Ranking minibinder variants against a KaiC-like protein

The target is a KaiC-like domain-containing protein from Thermococcaceae.

Target sequence: MLSLGIEAVDNALGGVREGSSILIHEQDPRSMGRELAFMFLKKKLQEDNLIGMFNLSYPLPTLFHLLMKRGVDAESYLRSKNLVIIDTFGSLYGHRVEMEGVQYLKGSLSPEVLSKKYADVVGAHKEEWARLGMFEGRELWGISMNINEYTKIFNESTVLSYFEVSAETRRRHRAYREYPTGTNIWVYVGGPDRVFASLYRRMDYVIRTQSERVGDAIKRYLCILKAPGLWQPITFEYSFGPDGVEFRRID

Starting binder: HVDISDRPELRAYLRRSLEERAEEELVDDFRVTDADVDELADQVIDPNLSNILILAAVSSTFAKLAGME

Predicted complex (target, then binder):
């Protein structure tokens, strides 16, 4: 069982199963679900773990800026090989940066071939990690930010088809059979409800962040909507303070 | 979806898209001028551009205007 880096959530779930899939749905921006994903990434890198980050949303300089704003020197972790970035945004827009640890998808990026191209790149960097003995004593995480970008690029039926093809690729491709599968977080920001419903059915864990205005304040909630053996949602109120993020169970 | 041949519709779409990015990134006091929108519109009026390239142009312009690069 692996830690999500949030004691209250870990206590409620007993951690998450290695090799599982986790959806973080930032229902609204003021709920700051993406902030929790960045804090998770920071903590796992500081703990000397391996992260494959799939960048769909950000020009690469912007991604580095967002990471540095949170105290994550991405270039340092790319050099140590703890971080690998698959720059799907740059691949789609034709912007490439020659930098160790930043990988690009080559050729056509149609939905029919996209999952295989991801898997080929994933297999290549896992082969390097294996050659360097880097899996020993380390967790492997994948983080996709942000998968709702597919709903802006493709129509809904195409996105749903892509999820099915991606699941098939994970079952069959050598990158996931010959090396550690990894535990994967998909960040979904806003997005169409029909796509969310499909993700809910496919993912092992579903966490949603929400906010509401109460008087002059904004209250933030984290809801565990789905987990193995969960029969009722678990809800936390949370806030950002000087010592980090504080969670209080409210259900 | 936006009709890139209809300049007023395109400009409105691009401004809304930039403002939505600001809301998503919690950039309060985000300001975009008519000149900024027109410069972006000039980048995306090529009828051969895919929706992907339009979204990338919006994202790159937002990052520049928001000082996130």
């Amino acid at each position: 069982m692996l830690s999500l880096g949030i004691e209250a959530v870990d206590n409620a779930l007993g951690g998450v199963r290695e090799g599982s899939s986790i959806l973080i749905h930032e229902q609204d921006p003021r709920s700051m679900g993406r902030e929790l994903a960045f804090m998770f990434l920071k903590k796992k890198l500081q703990e000397d773990n391996l992260i494959g980050m799939f960048n769909l949303s950000y020009p690469l300089p912007t991604l580095f800026h967002l990471l540095m704003k949170r105290g994550v020197d991405a270039e340092s972790y790319l050099r140590s090989k703890n971080l690998v970035i698959i720059d799907t945004f740059g691949s789609l827009y034709g912007h490439r940066v020659e930098m160790e640890g930043v990988q690009y998808l080559k050729g056509s990026l149609s939905p029919e071939v996209l999952s295989k191209k991801y898997a080929d790149v994933v297999g290549a960097h896992k082969e390097e990690w294996a050659r360097l003995g880097m899996f020993e004593g380390r967790e492997l995480w994948g983080i996709s930010m942000n998968i709702n970008e597919y709903t802006k690029i493709f129509n809904e039926s195409t996105v749903l088809s892509y999820f099915e093809v991606s699941a098939e690729t994970r079952r069959r491709h050598r990158a996931y059979r010959e090396y550690p599968t990894g535990t994967n977080i998909w960040v979904y920001v806003g997005g169409p409800d029909r796509v969310f419903a499909s993700l809910y059915r496919r993912m092992d864990y579903v966490i949603r962040t929400q906010s509401e205005r109460v008087g002059d304040a904004i209250k933030r909630y984290l809801c565990i909507l789905k987990a193995p053996g969960l029969w009722q949602p678990i809800t936390f109120e949370y806030s950002f303070g000087p010592d980090g993020v504080e969670f209080r169970r409210i259900d | 979806h936006v009709d890139i041949s209809d300049r007023p519709e395109l400009r409105a779409y691009l401004r809304r898209s930039l403002e939505e990015r600001a809301e998503e990134e919690l950039v309060d006091d985000f300001r975009v001028t008519d000149a900024d929108v027109d410069e972006l519109a000039d980048q995306v009026i090529d009828p051969n551009l895919s929706n992907i390239l339009i979204l990338a142009a919006v994202s790159s312009t937002f990052a520049k205007l928001a000082g996130m690069e």

All structures and changes in binding described here are computed predictions, with nothing measured experimentally.

1. Ser59Arg ranks better than the starting binder and becomes the template, the design that further swaps build on. In binder helix 3, serine only rests against target Phe89. Arginine keeps that contact and reaches target Pro59, Glu149 (a salt bridge) and the Ser57 backbone (a hydrogen bond). These gains seem to outweigh the nearby positive charge of target Lys152. Binder Arg21 also picks up a hydrogen bond to the Ser57 backbone.

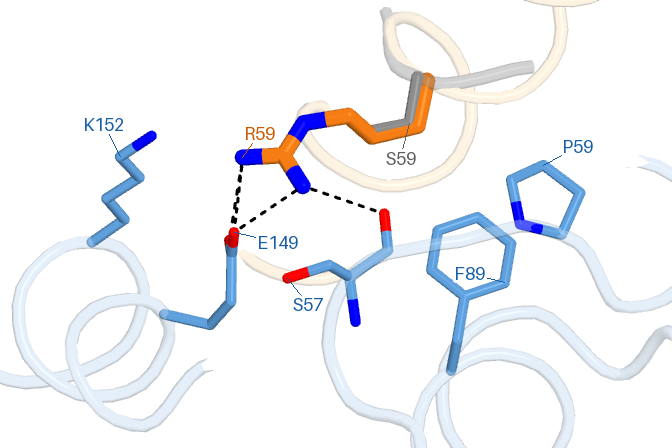
Ser59Arg, with the old side chain gray, the new one orange, and target Ser57, Pro59, Phe89, Glu149 and Lys152 blue. Dashes in these pictures mark polar contacts in a single prediction; the text follows the consensus of the predictions, so the two can differ.

2. Leu55Ile also ranks better and is kept. Leucine in this helix 3 position only grazes target Glu149 and Lys152, whereas isoleucine settles against Tyr93 and Lys152. The two are equal in size, so the earlier branch probably just fits this surface better.

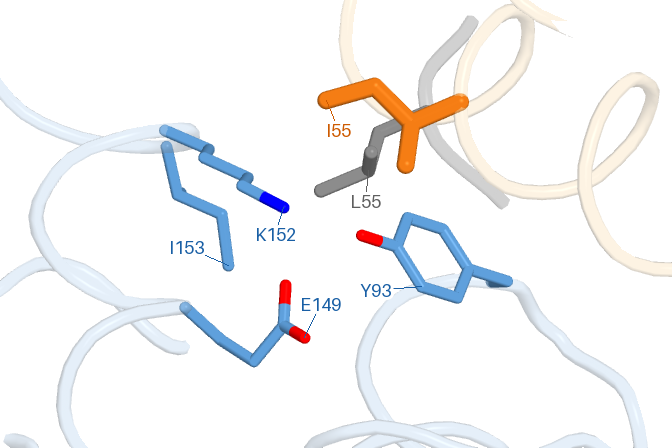
Leu55Ile beside target Tyr93, Glu149, Lys152 and Ile153.

3. Glu23Arg leaves the ranking about the same and is dropped. Either side chain in this helix 1 position merely brushes target Pro29, which may be why reversing the charge matters so little.

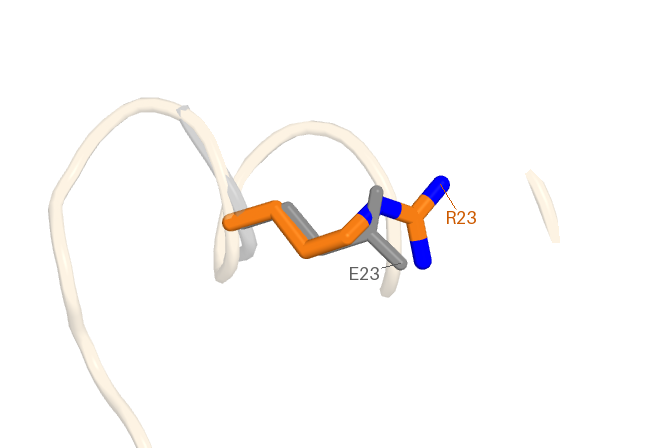
Glu23Arg, with no target residue near enough to draw.

4. Leu53Gly + Glu69Asp ranks about level, so the template stays. Glycine gives up most of leucine's helix 3 contact with target Tyr93, while the binder's last residue skims target His65 either way. Neither contact looks essential, though the swaps could offset each other.

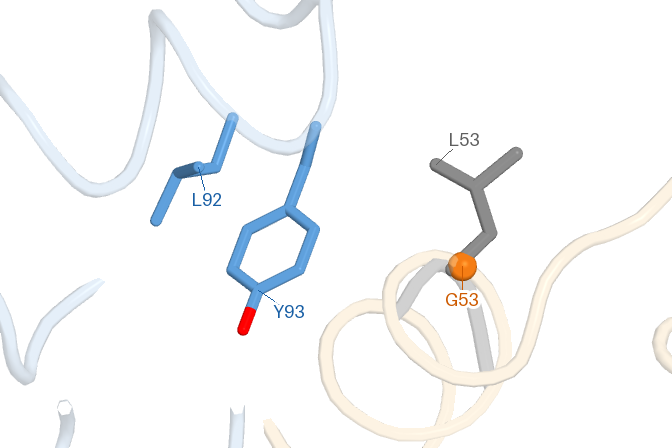
Leu53Gly near target Leu92 and Tyr93.

5. With Leu26Tyr, the design ranks far worse. Leucine, in the loop after binder helix 1, lies against target Pro29 and Arg30, and tyrosine holds only Arg30. The larger, flatter ring presumably fits poorly, and a salt bridge gained between binder Arg21 and target Glu149 does not rescue it.

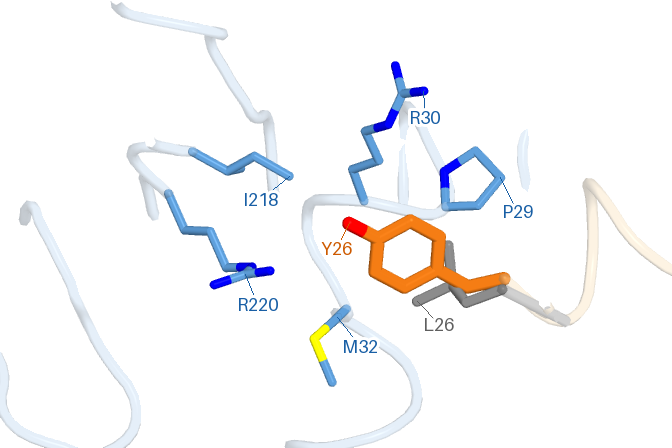
Leu26Tyr with target Pro29, Arg30 and Met32.

6. Arg59Gly ranks far worse. It removes the salt bridge to target Glu149 and the hydrogen bond to Ser57, leaving only faint contact with Pro59 and Phe89. Binder Ile52 and Ile55 also come off target Tyr93, and glycine may loosen the helix as well.

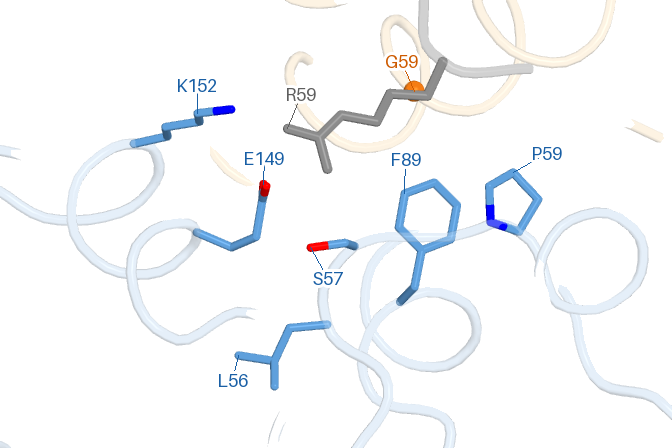
Arg59Gly among target Ser57, Pro59, Phe89 and Glu149.

7. Ile52Phe makes no real difference to the ranking and is not kept. From helix 3, both side chains cover target Leu92, Tyr93 and Ile153, although binder Arg21 loses its bond to target Ser57. This hydrophobic patch seems to accept extra bulk without rewarding it.

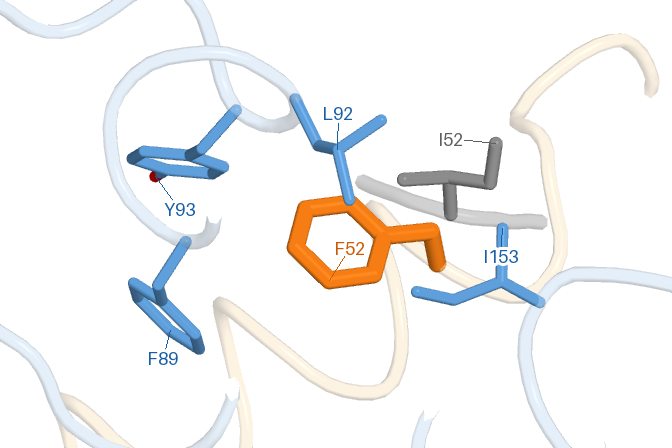
Ile52Phe facing target Phe89, Leu92, Tyr93 and Ile153.

8. Asp28Trp ranks worse. The aspartate in this binder loop pairs with target Arg30, while tryptophan finds no stable partner. Losing that charge pair is the likely cost, along with a lost salt bridge from binder Glu24 to target Lys152.

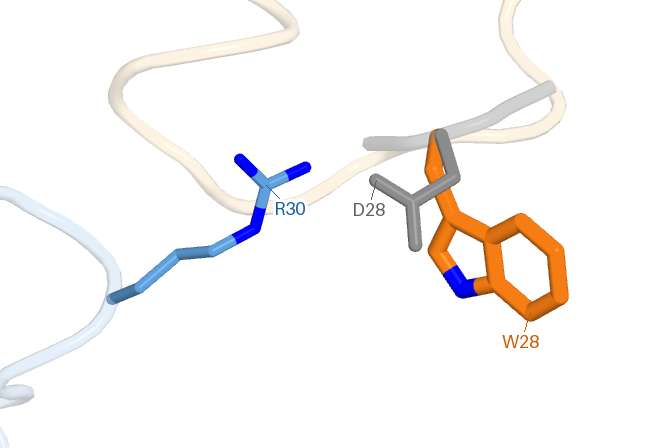
Asp28Trp next to target Arg30.

9. The Ile55Tyr design ranks worse. Tyrosine stays against target Lys152 and hydrogen bonds to Glu149, but leaves Tyr93. Binder Arg59 also slips off target Pro59, and binder Arg21 loses its bond to Ser57. The new polar contact apparently cannot repay these losses.

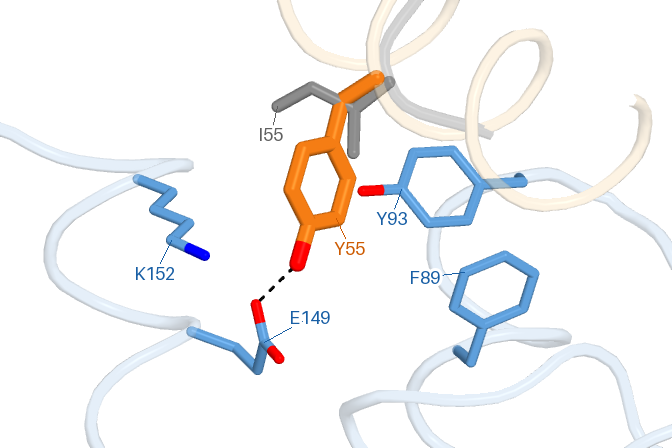
Ile55Tyr with target Phe89, Tyr93, Glu149 and Lys152.

10. Asp28Gly + Glu69His ranks far worse. The salt bridge to target Arg30 disappears again, while binder position 69 remains marginal beside target Pro61 and His65. Binder Arg21 and Leu53 also lose their holds on target Ser57 and Tyr93, respectively. Design 8 makes Asp28 the likelier source of the drop, but this pair does not separate the swaps.

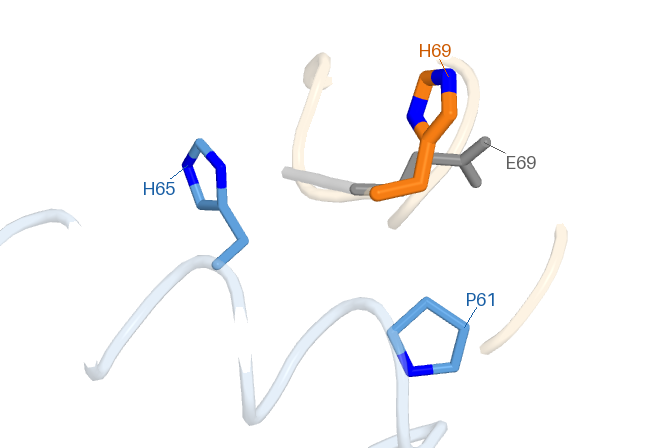
Glu69His near target Pro61 and His65.

11. Ile55Met ranks worse than the template. Methionine is hydrophobic too, yet it only grazes target Tyr93 and Lys152, where isoleucine sits snugly. Together with leucine and tyrosine, this suggests that the site prefers a compact side chain branched near the backbone.

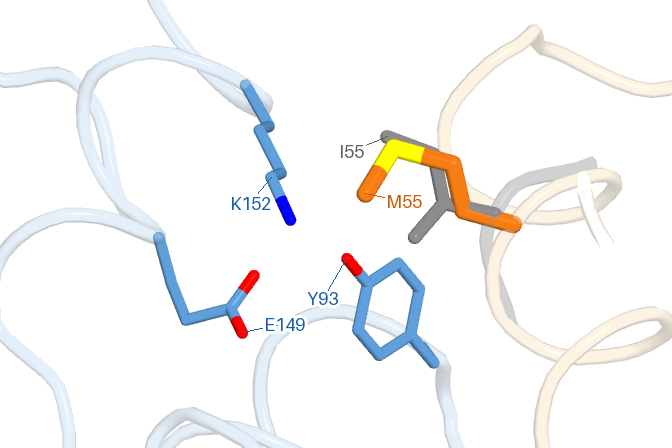
Ile55Met beside target Tyr93, Glu149 and Lys152.

12. Met68Ser ranks far worse. Methionine in the binder's tail lies across target Thr62 and His65 and makes a backbone hydrogen bond to Thr62. The variant cannot be placed reliably on the target, so the loss of a hydrophobic anchor is only an inference from the old contacts.

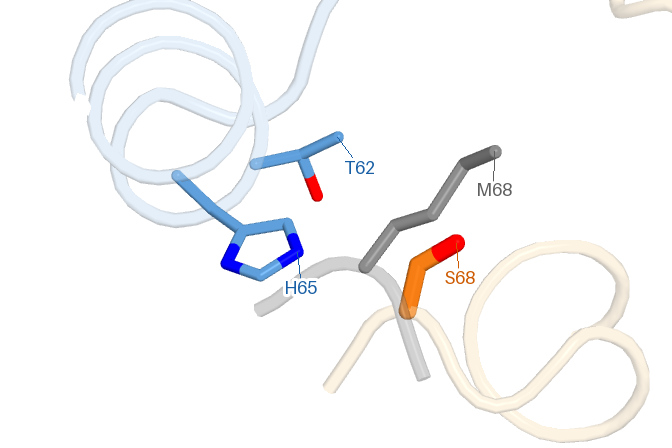
Met68Ser with target Thr62 and His65.

13. Leu26Phe + Leu53Glu ranks far worse as well. The leucines contact target Pro29 and Arg30, and Tyr93, respectively, but the new complex is too uncertain to show what replaces those contacts. A ring at position 26 echoes design 5, and a charge against Tyr93 could also hurt, so neither swap can be singled out.

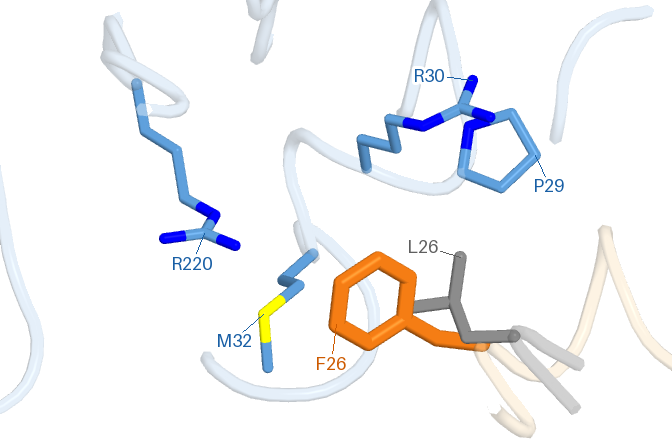
Leu26Phe near target Pro29, Arg30, Met32 and Arg220.

14. Ser60Val ranks better and joins Arg59 and Ile55 in the template. Serine in helix 3 hardly reaches target Pro59 and His95, while valine presses against Pro59 and Tyr93. A small nonpolar group plausibly suits these rings, even though binder Ile55 loses its own contact with Tyr93.

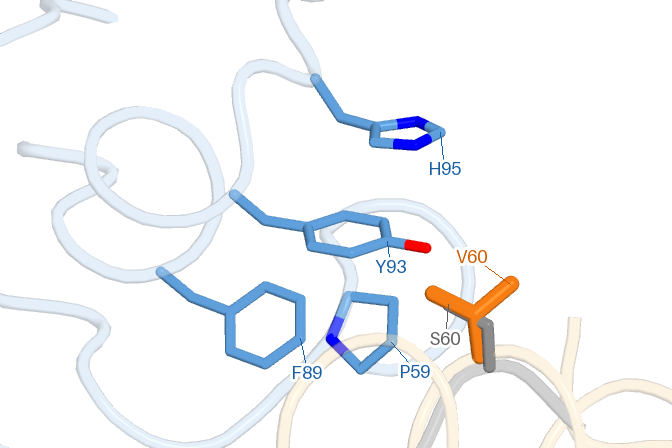
Ser60Val among target Pro59, Phe89, Tyr93 and His95.

15. Glu24Ile + Ala56Gly ranks better, and both swaps are carried forward. Position 24 in helix 1 keeps its backbone hydrogen bond to target Arg34, which needs no particular side chain. Glycine in helix 3 largely withdraws from target Phe89 and Tyr93, while binder Ile55 regains Tyr93, binder Val60 reaches target His95, and binder Arg21 lets go of target Ser57. Helix 3 may be settling differently, but the contacts do not show which swap helps.

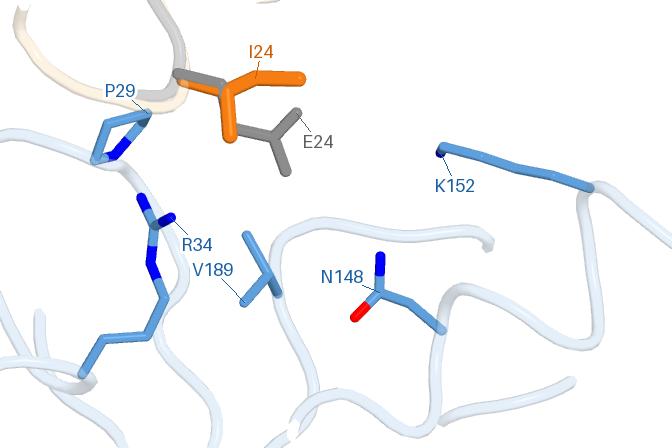
Glu24Ile with target Pro29, Arg34, Asn148, Lys152 and Val189.

16. Arg59Tyr ranks about even with the template, so arginine stays. Tyrosine gives up the salt bridge but lies against target Ser57, Phe89 and Glu149 and hydrogen bonds to Glu149 and Lys152. Given how serine and glycine fare, reach and a polar tip seem to count for more here than charge itself.

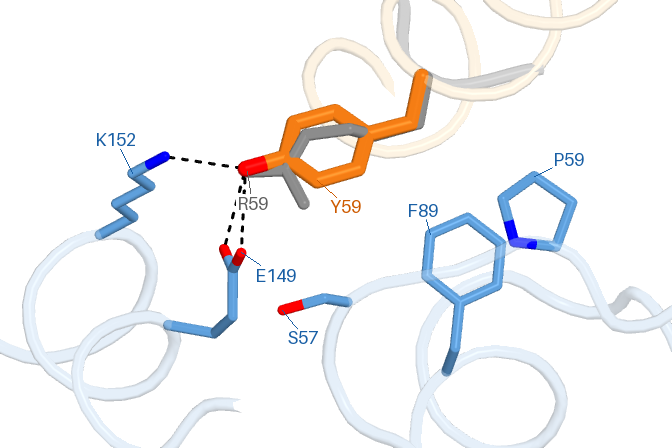
Arg59Tyr facing target Ser57, Pro59, Phe89, Glu149 and Lys152.

17. Met68Ser, now made on the updated template, ranks worse. Serine retains the backbone hydrogen bond to target Thr62 but loses methionine's packing against Thr62, His65 and Leu66. That points to the long nonpolar side chain as a contributor in its own right.

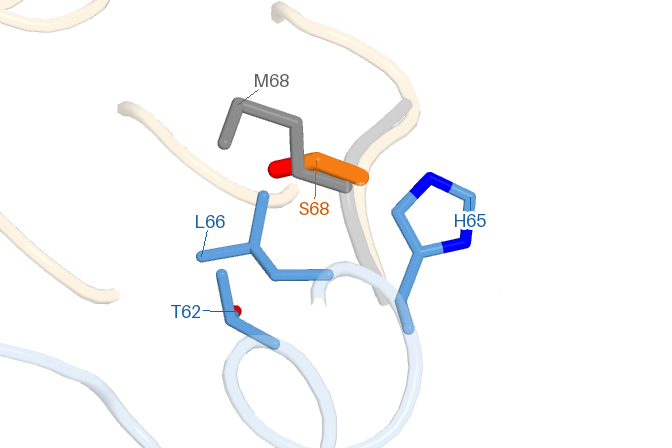
Met68Ser beside target Thr62, His65 and Leu66.

The best overall is design 15, which carries Glu24Ile + Leu55Ile + Ala56Gly + Ser59Arg + Ser60Val. It ranks far better than the start, and its interface is predicted with confidence.

Final binder: HVDISDRPELRAYLRRSLEERAEIELVDDFRVTDADVDELADQVIDPNLSNILIIGAVRVTFAKLAGME

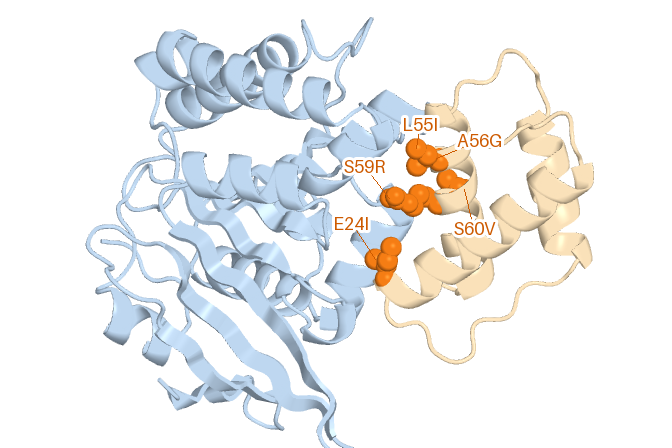
The final complex, with the target pale blue, the binder pale orange, and side chains that differ from the start as orange spheres.

The predictions favor a binder whose helix 3 covers the target's Pro59, Phe89 and Tyr93 surface with closely fitting side chains. Binder position 59 does best with a long, polar-tipped residue that reaches target Glu149, either arginine or tyrosine. Around it, compact branched hydrophobics are preferred, with isoleucine at 55 and valine at 60, while 52 accepts isoleucine or phenylalanine. Binder Ile24 and Gly56 are supported only as a pair.

Outside that helix, the favored binder keeps Leu26 against target Pro29 and Arg30, the acidic Glu25 and Asp28 paired with target Arg34 and Arg30, and Met68 across target Thr62, His65 and Leu66. The rankings argue against aromatic rings at binder position 26, removing the acid at 28, tyrosine or methionine at 55, and very small side chains at 59 or 68.